Antibody Fv variants against a DUF1508 domain-containing protein

The target is a DUF1508 domain-containing protein from Flavobacteriia: MSAFIISKRINDEYKFEFTSRRGKVIFTSNNFELKFECEDEIEFLKATVGDAVFLKFKSSRGKFFFRLIIHDKEMAISRKYTTQLLLQKGIDEIIKYASKSEILDFSNNDFTFFDDLEQEQ

The starting Fv, with VH and VL each numbered sequentially, is: VH: EVQLVQSGAEVKKPGESLKISCKGSGYTFTFGGIGWVRQMPGKGLEWMGDIGRSSLKPYYSEKFKVQVTISADKSISTAYLQWSSLKASDTAMYYCARASKIQGQAYAYWGQGTLVTVSS VL: DIVMTQTPLSLSVTPGQPASISCRSSQSLDQYEAIGVVHWYLQKPGQSPQLLIYEVSNRYEGVPDRFSGSGSGTDFTLKISRVEAEDVGVYYCMQTLQRPHTFGQGTKVEIK

Predicted complex (target, then binder):
């Protein structure tokens, strides 16, 4: 099932990711100093996803991604997709499931440090 | 099929208030917000602002920020454009339009327009 | 605010001939190669605007394939490969990279 995943980065800051029903990351949030800020942002996103703007981009390597913006604030950036069709499928999953997805707190686990470094291109 | 139906034409005097409406209907709910567009007689389209359907937070173009109020009532799928004190220069056609996430932020659906005439 | 400038403002076309409308933004619309931020509308005489092209190059449903859109950066183009009588009206580009969203001034297309 689709879910919001809270994790802690190497620098002790928090982030959330929204994952597909198959567990693949769709987007990753900005960093938060405190966990409750991260939790509050998830609740805000869930309540306001109907206002979301998905600005689409093509990277220099020819991959596609979006920036998720609500009320002129950039909330998250997507993973890179190989095609616009796949990008749109990711957007569709957010629209359909984000508001009703559960929040899973993995912030007491250290599974994210390599992923943070490698996903930032 | 999505439809936007606007309230009827209005003839007003300067200083009067006005609230016009844009009601959305259709068999399938589509994800998106409502924008308002002004067209003065013989002129082009001007984006006035929009409102999200989730938060009901309006955004205004600077030109219109103190001129109008944009609001919505989600329970009846209706957006509103409101003036507290009309001016002759508010005479125009006013369109509502729906932004859809499927077509980006393009306005795929447009109301029929509401002609507002303000004259002494 | 991003200003969208259309050229020409008026275009008189012999039926069956091509037409091209340019829309230029006051600042780049493809920071990080942004895509999908320019849209095109047609307002036929006495009618509401209707969507023709969304996200630069995608035809909206029911729009004939003689219409095409292209562009990047600051320069965007709507082309009509063979203008027909039903294509008469005013064409508008619109940017949605940022609020306030802005339209071009419009291009009036007529048959001569």
């Amino acid at each position: 099932m689709s879910a919001f995943i809270i994790s802690k980065r190497i620098n002790d800051e928090y982030k959330f990711e929204f994952t597909s029903r198959r567990g693949k990351v769709i987007f990753t949030s900005n960093n938060f100093e405190l966990k409750f800020e991260c939790e509050d942002e998830i609740e805000f996103l869930k309540a306001t996803v109907g206002d979301a703007v998905f600005l689409k981009f093509k990277s220099s390597r020819g991959k596609f991604f979006f920036r998720l913006i609500i009320h002129d604030k950039e909330m998250a950036i997507s993973r890179k997709y190989t095609t616009q069709l796949l990008l749109q499928k990711g957007i569709d999953e957010i629209i359909k499931y984000a508001s009703k997805s559960e929040i899973l707190d993995f912030s007491n686990n250290d599974f994210t440090f390599f992923d943070d470094l490698e996903q930032e291109q | 099929e999505v439809q936007l139906v606007q309230s009827g034409a209005e003839v007003k005097k300067p200083g009067e208030s006005l609230k016009i409406s844009c009601k959305g209907s259709g068999y399938t709910f589509t994800f998106g917000g409502i924008g308002w567009v002004r067209q003065m007689p013989g002129k082009g389209l001007e984006w006035m602002g929009d409102i999200g359907r989730s938060s009901l937070k309006p955004y205004y173009s600077e030109k219109f920020k103190v001129q109008v109020t944009i609001s919505a009532d989600k329970s009846i799928s209706t957006a509103y454009l409101q003036w507290s004190s009309l001016k002759a220069s508010d005479t125009a056609m006013y369109y509502c339009a729906r932004a859809s996430k499927i077509q980006g932020q393009a306005y795929a659906y447009w109301g029929q327009g509401t002609l507002v005439t303000v004259s002494s | 605010d991003i200003v969208m400038t259309q050229t020409p403002l008026s275009l008189s076309v012999t039926p069956g001939q091509p037409a091209s409308i340019s829309c230029r933004s006051s600042q780049s619309l493809d920071q990080y190669e942004a895509i999908g931020v320019v849209h095109w509308y047609l307002q036929k005489p006495g009618q509401s605007p209707q969507l023709l092209i969304y996200e630069v190059s995608n035809r909206y449903e029911g729009v004939p394939d003689r219409f095409s859109g292209s562009g990047s950066g600051t320069d965007f183009t709507l082309k009509i490969s063979r203008v027909e009588a039903e294509d008469v009206g005013v064409y508008y580009c619109m940017q949605t990279l940022q609020r306030p969203h802005t339209f071009g001034q419009g291009t009036k297309v007529e048959i001569k």

All structures and binding effects here come from computation, not from measurement.

Problem: Would the VL Tyr32Asp variant bind the target better or worse than the starting design, which is the initial reference?

Solution: Far worse, by prediction. VL Tyr32, in CDR-L1, rests against target Phe65, whereas the variant cannot be placed reliably on the target. A short, charged side chain is probably a poor neighbor for that aromatic ring.

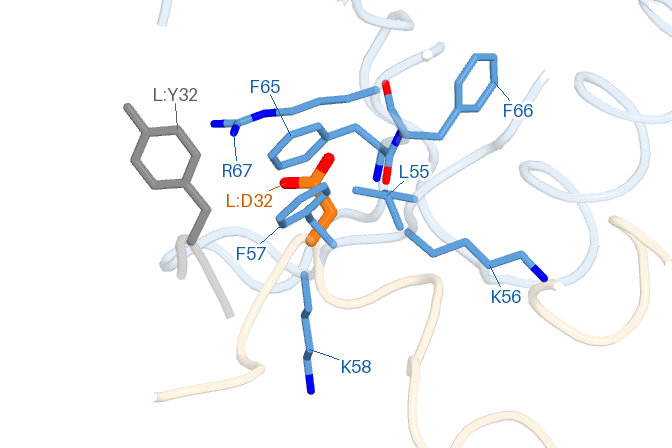
VL Tyr32Asp overlaid on the reference pose, with the old side chain gray, the new one orange and target residues, including Phe57 and Phe65, blue. In every panel, a dashed line is a polar contact in that particular model; the text follows the consensus of the predictions, so the two can differ.

Problem: How would binding shift if the binder took on VL Tyr32Leu?

Solution: It is not expected to shift. Leucine leans on target Phe57 instead of Phe65, while VH Lys101 loses its contacts with target Ala52 and Phe54. One hydrophobic contact seems able to replace another. The reference keeps tyrosine.

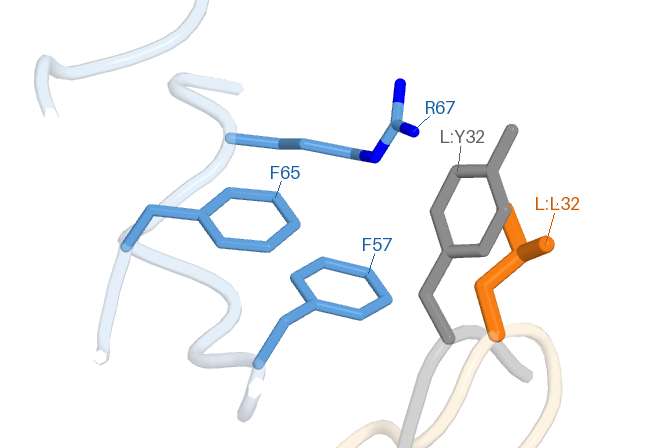
VL Tyr32Leu beside target Phe57, Phe65 and Arg67.

Problem: Is the VL Ile35Asp variant predicted to bind more strongly?

Solution: No, it is predicted to bind far more weakly. VL Ile35, in CDR-L1, pairs its backbone with that of target Lys56 and nestles among target Lys56, Phe57, Phe64 and Gln84. Aspartate yields no dependable complex, plausibly because burying a charge in this largely nonpolar patch is costly.

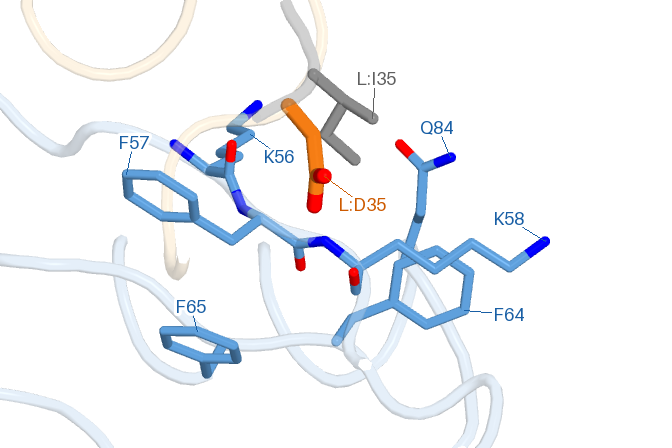
VL Ile35Asp overlaid on the reference pose, near target Lys56, Phe57 and Phe64.

Problem: If VL Tyr32Glu were made, would binding suffer?

Solution: Yes, predicted binding suffers severely. The ring that meets target Phe65 is gone, and the binding arrangement becomes uncertain. Glutamate's extra length over aspartate does not help, while leucine is tolerated, which points to charge as the difficulty.

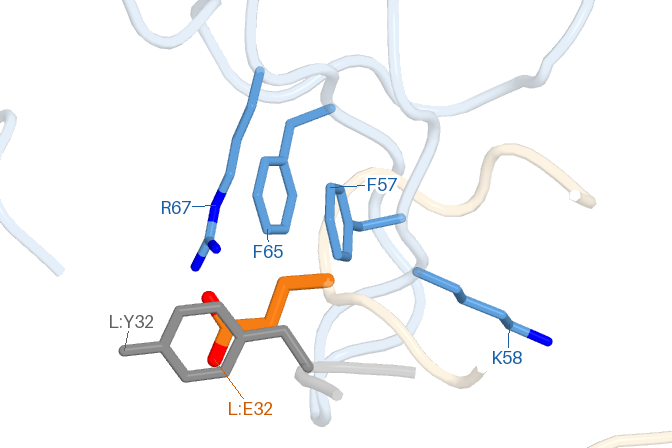
VL Tyr32Glu overlaid on the reference pose, near target Phe57, Lys58 and Phe65.

Problem: After VL Ile35Asn, does the binder hold the target more or less avidly?

Solution: Much less avidly, the prediction suggests. Asparagine is neutral, yet it too leaves the complex poorly defined. Avoiding charge is apparently not enough: the patch around target Phe57 and Phe64 seems to need isoleucine's hydrophobic bulk.

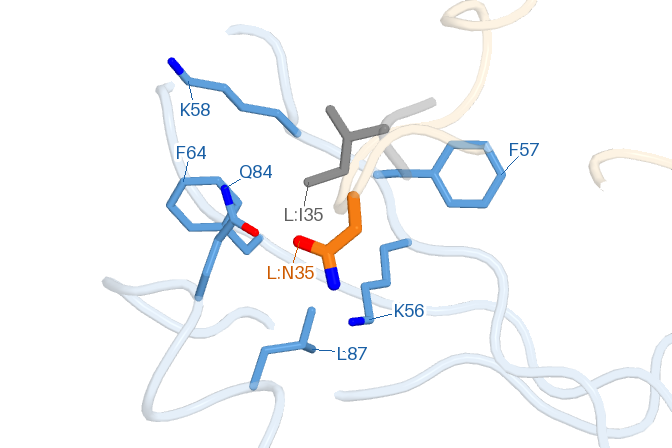
VL Ile35Asn overlaid on the reference pose, near target Phe57, Phe64 and Gln84.

Problem: Would the VL Gln31His variant bind better or worse than the reference?

Solution: Worse, as modelled. VL Gln31, in CDR-L1, has no lasting contact with the target, and the variant has no reliable placement, so the contacts do not explain the loss.

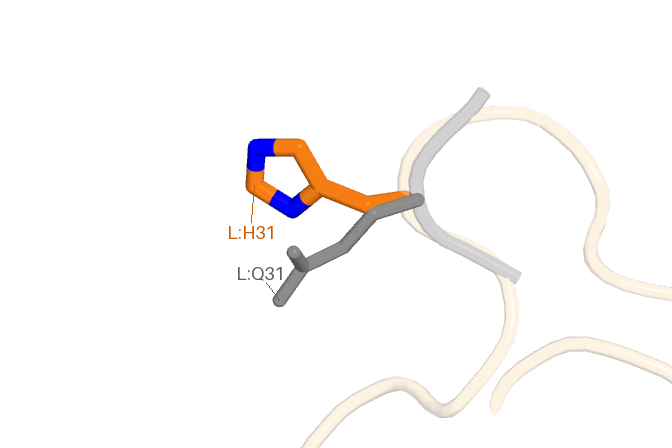
VL Gln31His, with no target residue near enough to show.

Problem: How would binding shift with VH Arg53Pro?

Solution: It is expected to strengthen greatly, and this variant becomes the reference. In CDR-H2, VH Arg53 hydrogen-bonds to target Asp51 through its backbone; proline instead fits against target Gly50 and Asp51. CDR-H1 changes too: VH Phe31 gives up its packing with target Val49, Gly50 and Ile95, while VH Phe29 meets target Asp92, Ile95 and Lys96. Proline's ring may fix the loop in a suitable shape, though the rearranged contacts could also contribute.

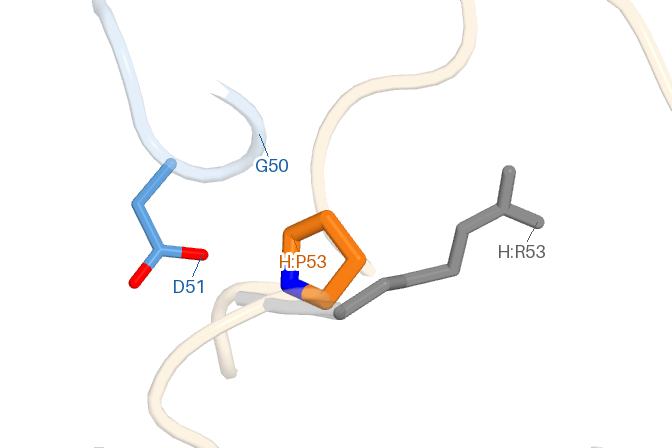
VH Arg53Pro beside target Gly50 and Asp51.

Problem: Is the VH Ser54Val variant predicted to bind more strongly?

Solution: No, its computed binding is weaker. VH Ser54, next to the proline, touches target Thr48 and Gly50 and hydrogen-bonds to the latter's backbone. Valine preserves a backbone bond to target Asp51 but loses the Gly50 bond and the Thr48 contact, and VH Pro53 parts from Gly50. The spot seems to suit a small hydroxyl group.

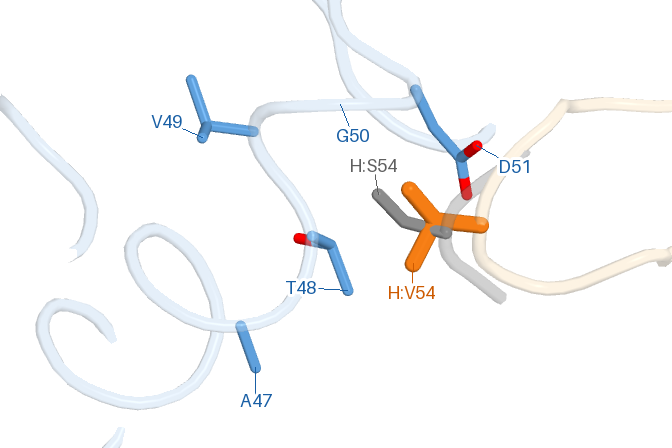
VH Ser54Val beside target Thr48, Gly50 and Asp51.

Problem: If VH Ser54His were made, would binding suffer?

Solution: Yes, modelled binding drops sharply. Histidine forfeits the same contacts as valine, and VL Leu97 also leaves target Leu55, although VL Ile35 gains contact with target Gln84. The ring can form hydrogen bonds but is probably too bulky to replace serine so close to the target's backbone.

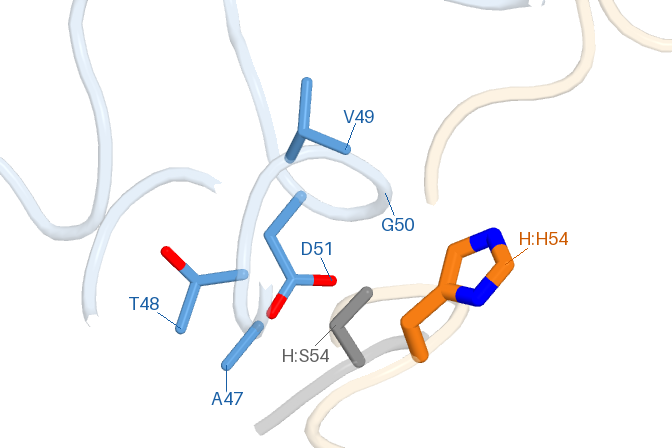
VH Ser54His beside target Ala47 through Asp51.

Problem: After VL Tyr32Phe, does the binder hold the target more or less avidly?

Solution: Apparently neither; predicted binding looks unchanged. In the current reference, VL Tyr32 only grazes target Lys58, while phenylalanine settles against target Phe57. The hydroxyl seems dispensable, but removing it brings no clear gain, so tyrosine stays.

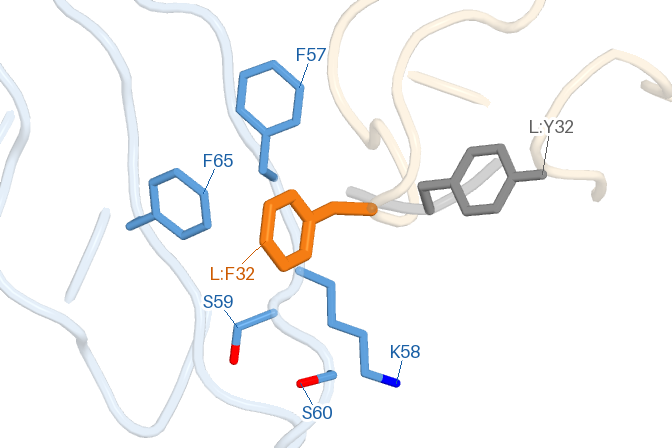
VL Tyr32Phe beside target Phe57, Lys58 and Phe65.

Problem: Would the VL Glu33Gly variant bind better or worse than the reference?

Solution: Better, by prediction, and the substitution is carried forward. Both residues link the CDR-L1 backbone to that of target Lys58, and glutamate forms no salt bridge with this lysine. No new contact explains the gain; glycine may simply let the backbones pair with less strain.

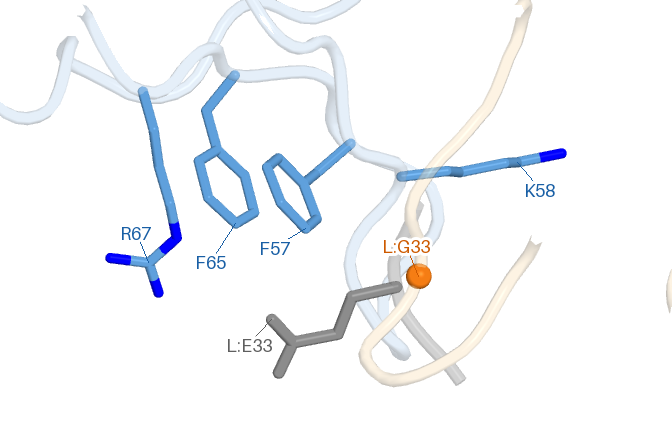
VL Glu33Gly beside target Phe57 and Lys58.

Problem: How would binding shift if the binder took on VH Ile102Ser?

Solution: Its computed strength stays about the same. VH Ile102, in CDR-H3, lies against Gln88 on a target helix, whereas serine hydrogen-bonds to Asp92, one turn along. The exchange appears even, and the reference retains isoleucine.

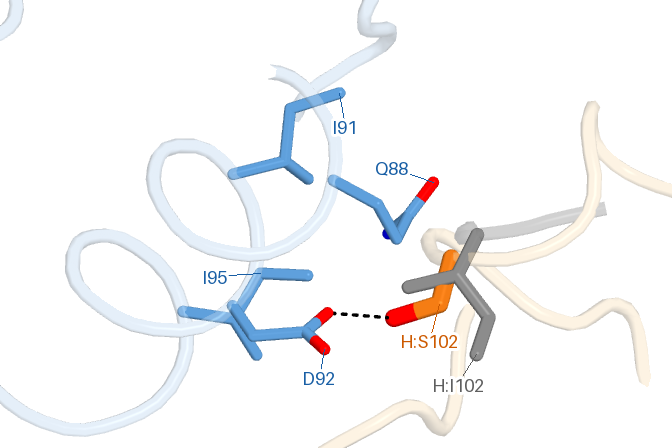
VH Ile102Ser beside target Gln88, Ile91 and Asp92.

Problem: Is the VH Lys101Gln variant predicted to bind more strongly?

Solution: Yes, it is predicted to bind more strongly and becomes the reference. Beforehand, this CDR-H3 lysine touches only target Ile95. Glutamine keeps that contact, adds packing with target Gly50 and Phe54, and hydrogen-bonds to the backbone of target Val49, Gly50 and Ala52. Its neutral amide can both donate and accept hydrogen bonds, which likely suits this exposed backbone and outweighs VH Phe29 leaving target Asp92 and Ile95.

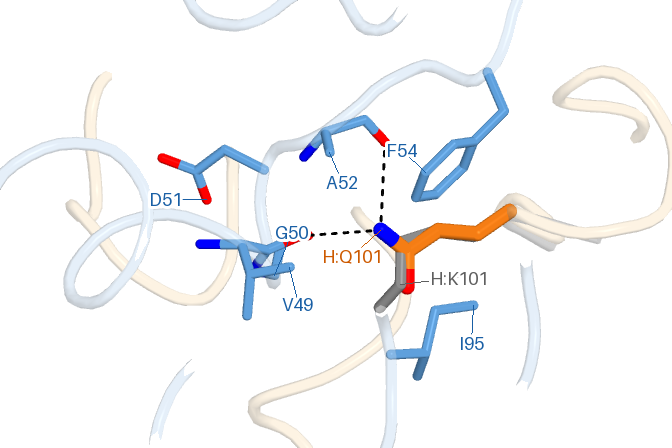
VH Lys101Gln beside target Val49, Gly50, Ala52, Phe54 and Ile95.

Problem: If VH Ile102Ser were made with VH Gln101 in place, would binding suffer?

Solution: No, it is expected to hold steady. The contact with target Gln88 again disappears, and this time serine's backbone hydrogen-bonds to target Lys56. The position accepts either residue in both settings, and isoleucine remains.

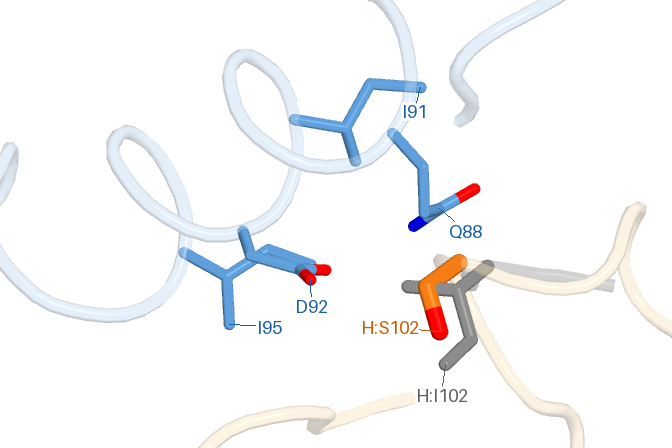
VH Ile102Ser beside target Gln88, Asp92 and Ile95.

Problem: After VH Phe31Tyr, does the binder hold the target more or less avidly?

Solution: Neither, it seems; modelled binding is comparable. VH Phe31, in CDR-H1, merely brushes target Gly50, and tyrosine sits more fully against it. That contact apparently adds little, and the reference is unchanged.

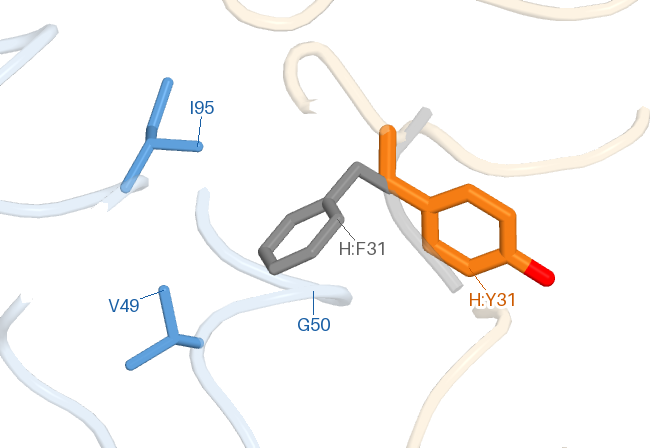
VH Phe31Tyr beside target Val49, Gly50 and Ile95.

Problem: Would the VL Gly33Ile variant bind better or worse than the reference?

Solution: Worse, according to the prediction. Isoleucine keeps the backbone bond with target Lys58 and also leans on that residue, but VL Ile35 loses its own Lys58 contact. Farther away, VH Gln101 leaves target Phe54, while VH Phe29 regains target Asp92 and Ile95. Since glycine outperforms both glutamate and isoleucine, a sizeable side chain here may disturb how the loop sits.

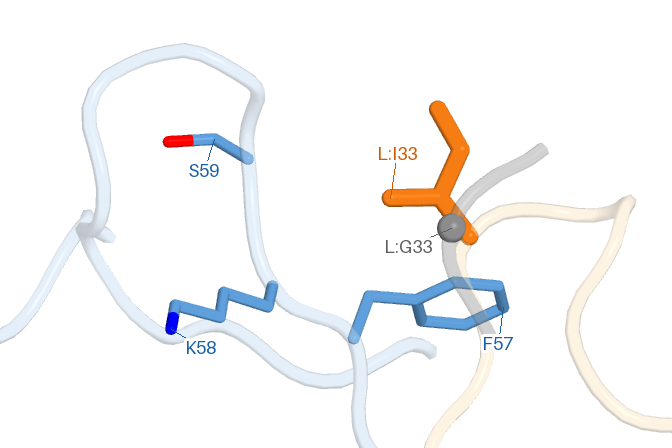
VL Gly33Ile beside target Phe57, Lys58 and Ser59.

The best design overall carries VH Arg53Pro/Lys101Gln and VL Glu33Gly. It has a confidently modelled interface and is predicted to bind far better than the starting design: VH: EVQLVQSGAEVKKPGESLKISCKGSGYTFTFGGIGWVRQMPGKGLEWMGDIGPSSLKPYYSEKFKVQVTISADKSISTAYLQWSSLKASDTAMYYCARASQIQGQAYAYWGQGTLVTVSS VL: DIVMTQTPLSLSVTPGQPASISCRSSQSLDQYGAIGVVHWYLQKPGQSPQLLIYEVSNRYEGVPDRFSGSGSGTDFTLKISRVEAEDVGVYYCMQTLQRPHTFGQGTKVEIK

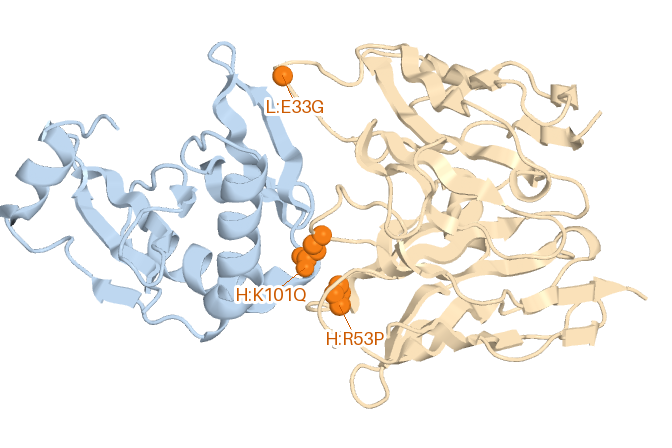
The whole complex, with the target pale blue, the binder pale orange, and VH Arg53Pro/Lys101Gln and VL Glu33Gly marked by orange spheres.

Against this target, the predictions favor a close fit to two stretches of backbone. Around target Val49 to Ala52, they favor a rigid proline at VH 53, a small hydrogen-bonding serine at VH 54 and a neutral glutamine at VH 101. Along target Lys56 to Lys58, they favor glycine at VL 33 and a hydrophobic isoleucine at VL 35, both paired with the strand, and tyrosine, phenylalanine or leucine at VL 32.

The modelled interface also includes hydrogen bonds from VH Ser55 to target Asp51 and His71, and salt bridges from VL Glu55 to target Lys56 and from VL Arg99 to target Asp72, though no variant tests their worth. VH 31 tolerates tyrosine, and VH 102 tolerates serine. The predictions argue against acidic residues at VL 32, aspartate or asparagine at VL 35, histidine at VL 31, and added bulk at VH 54 or VL 33.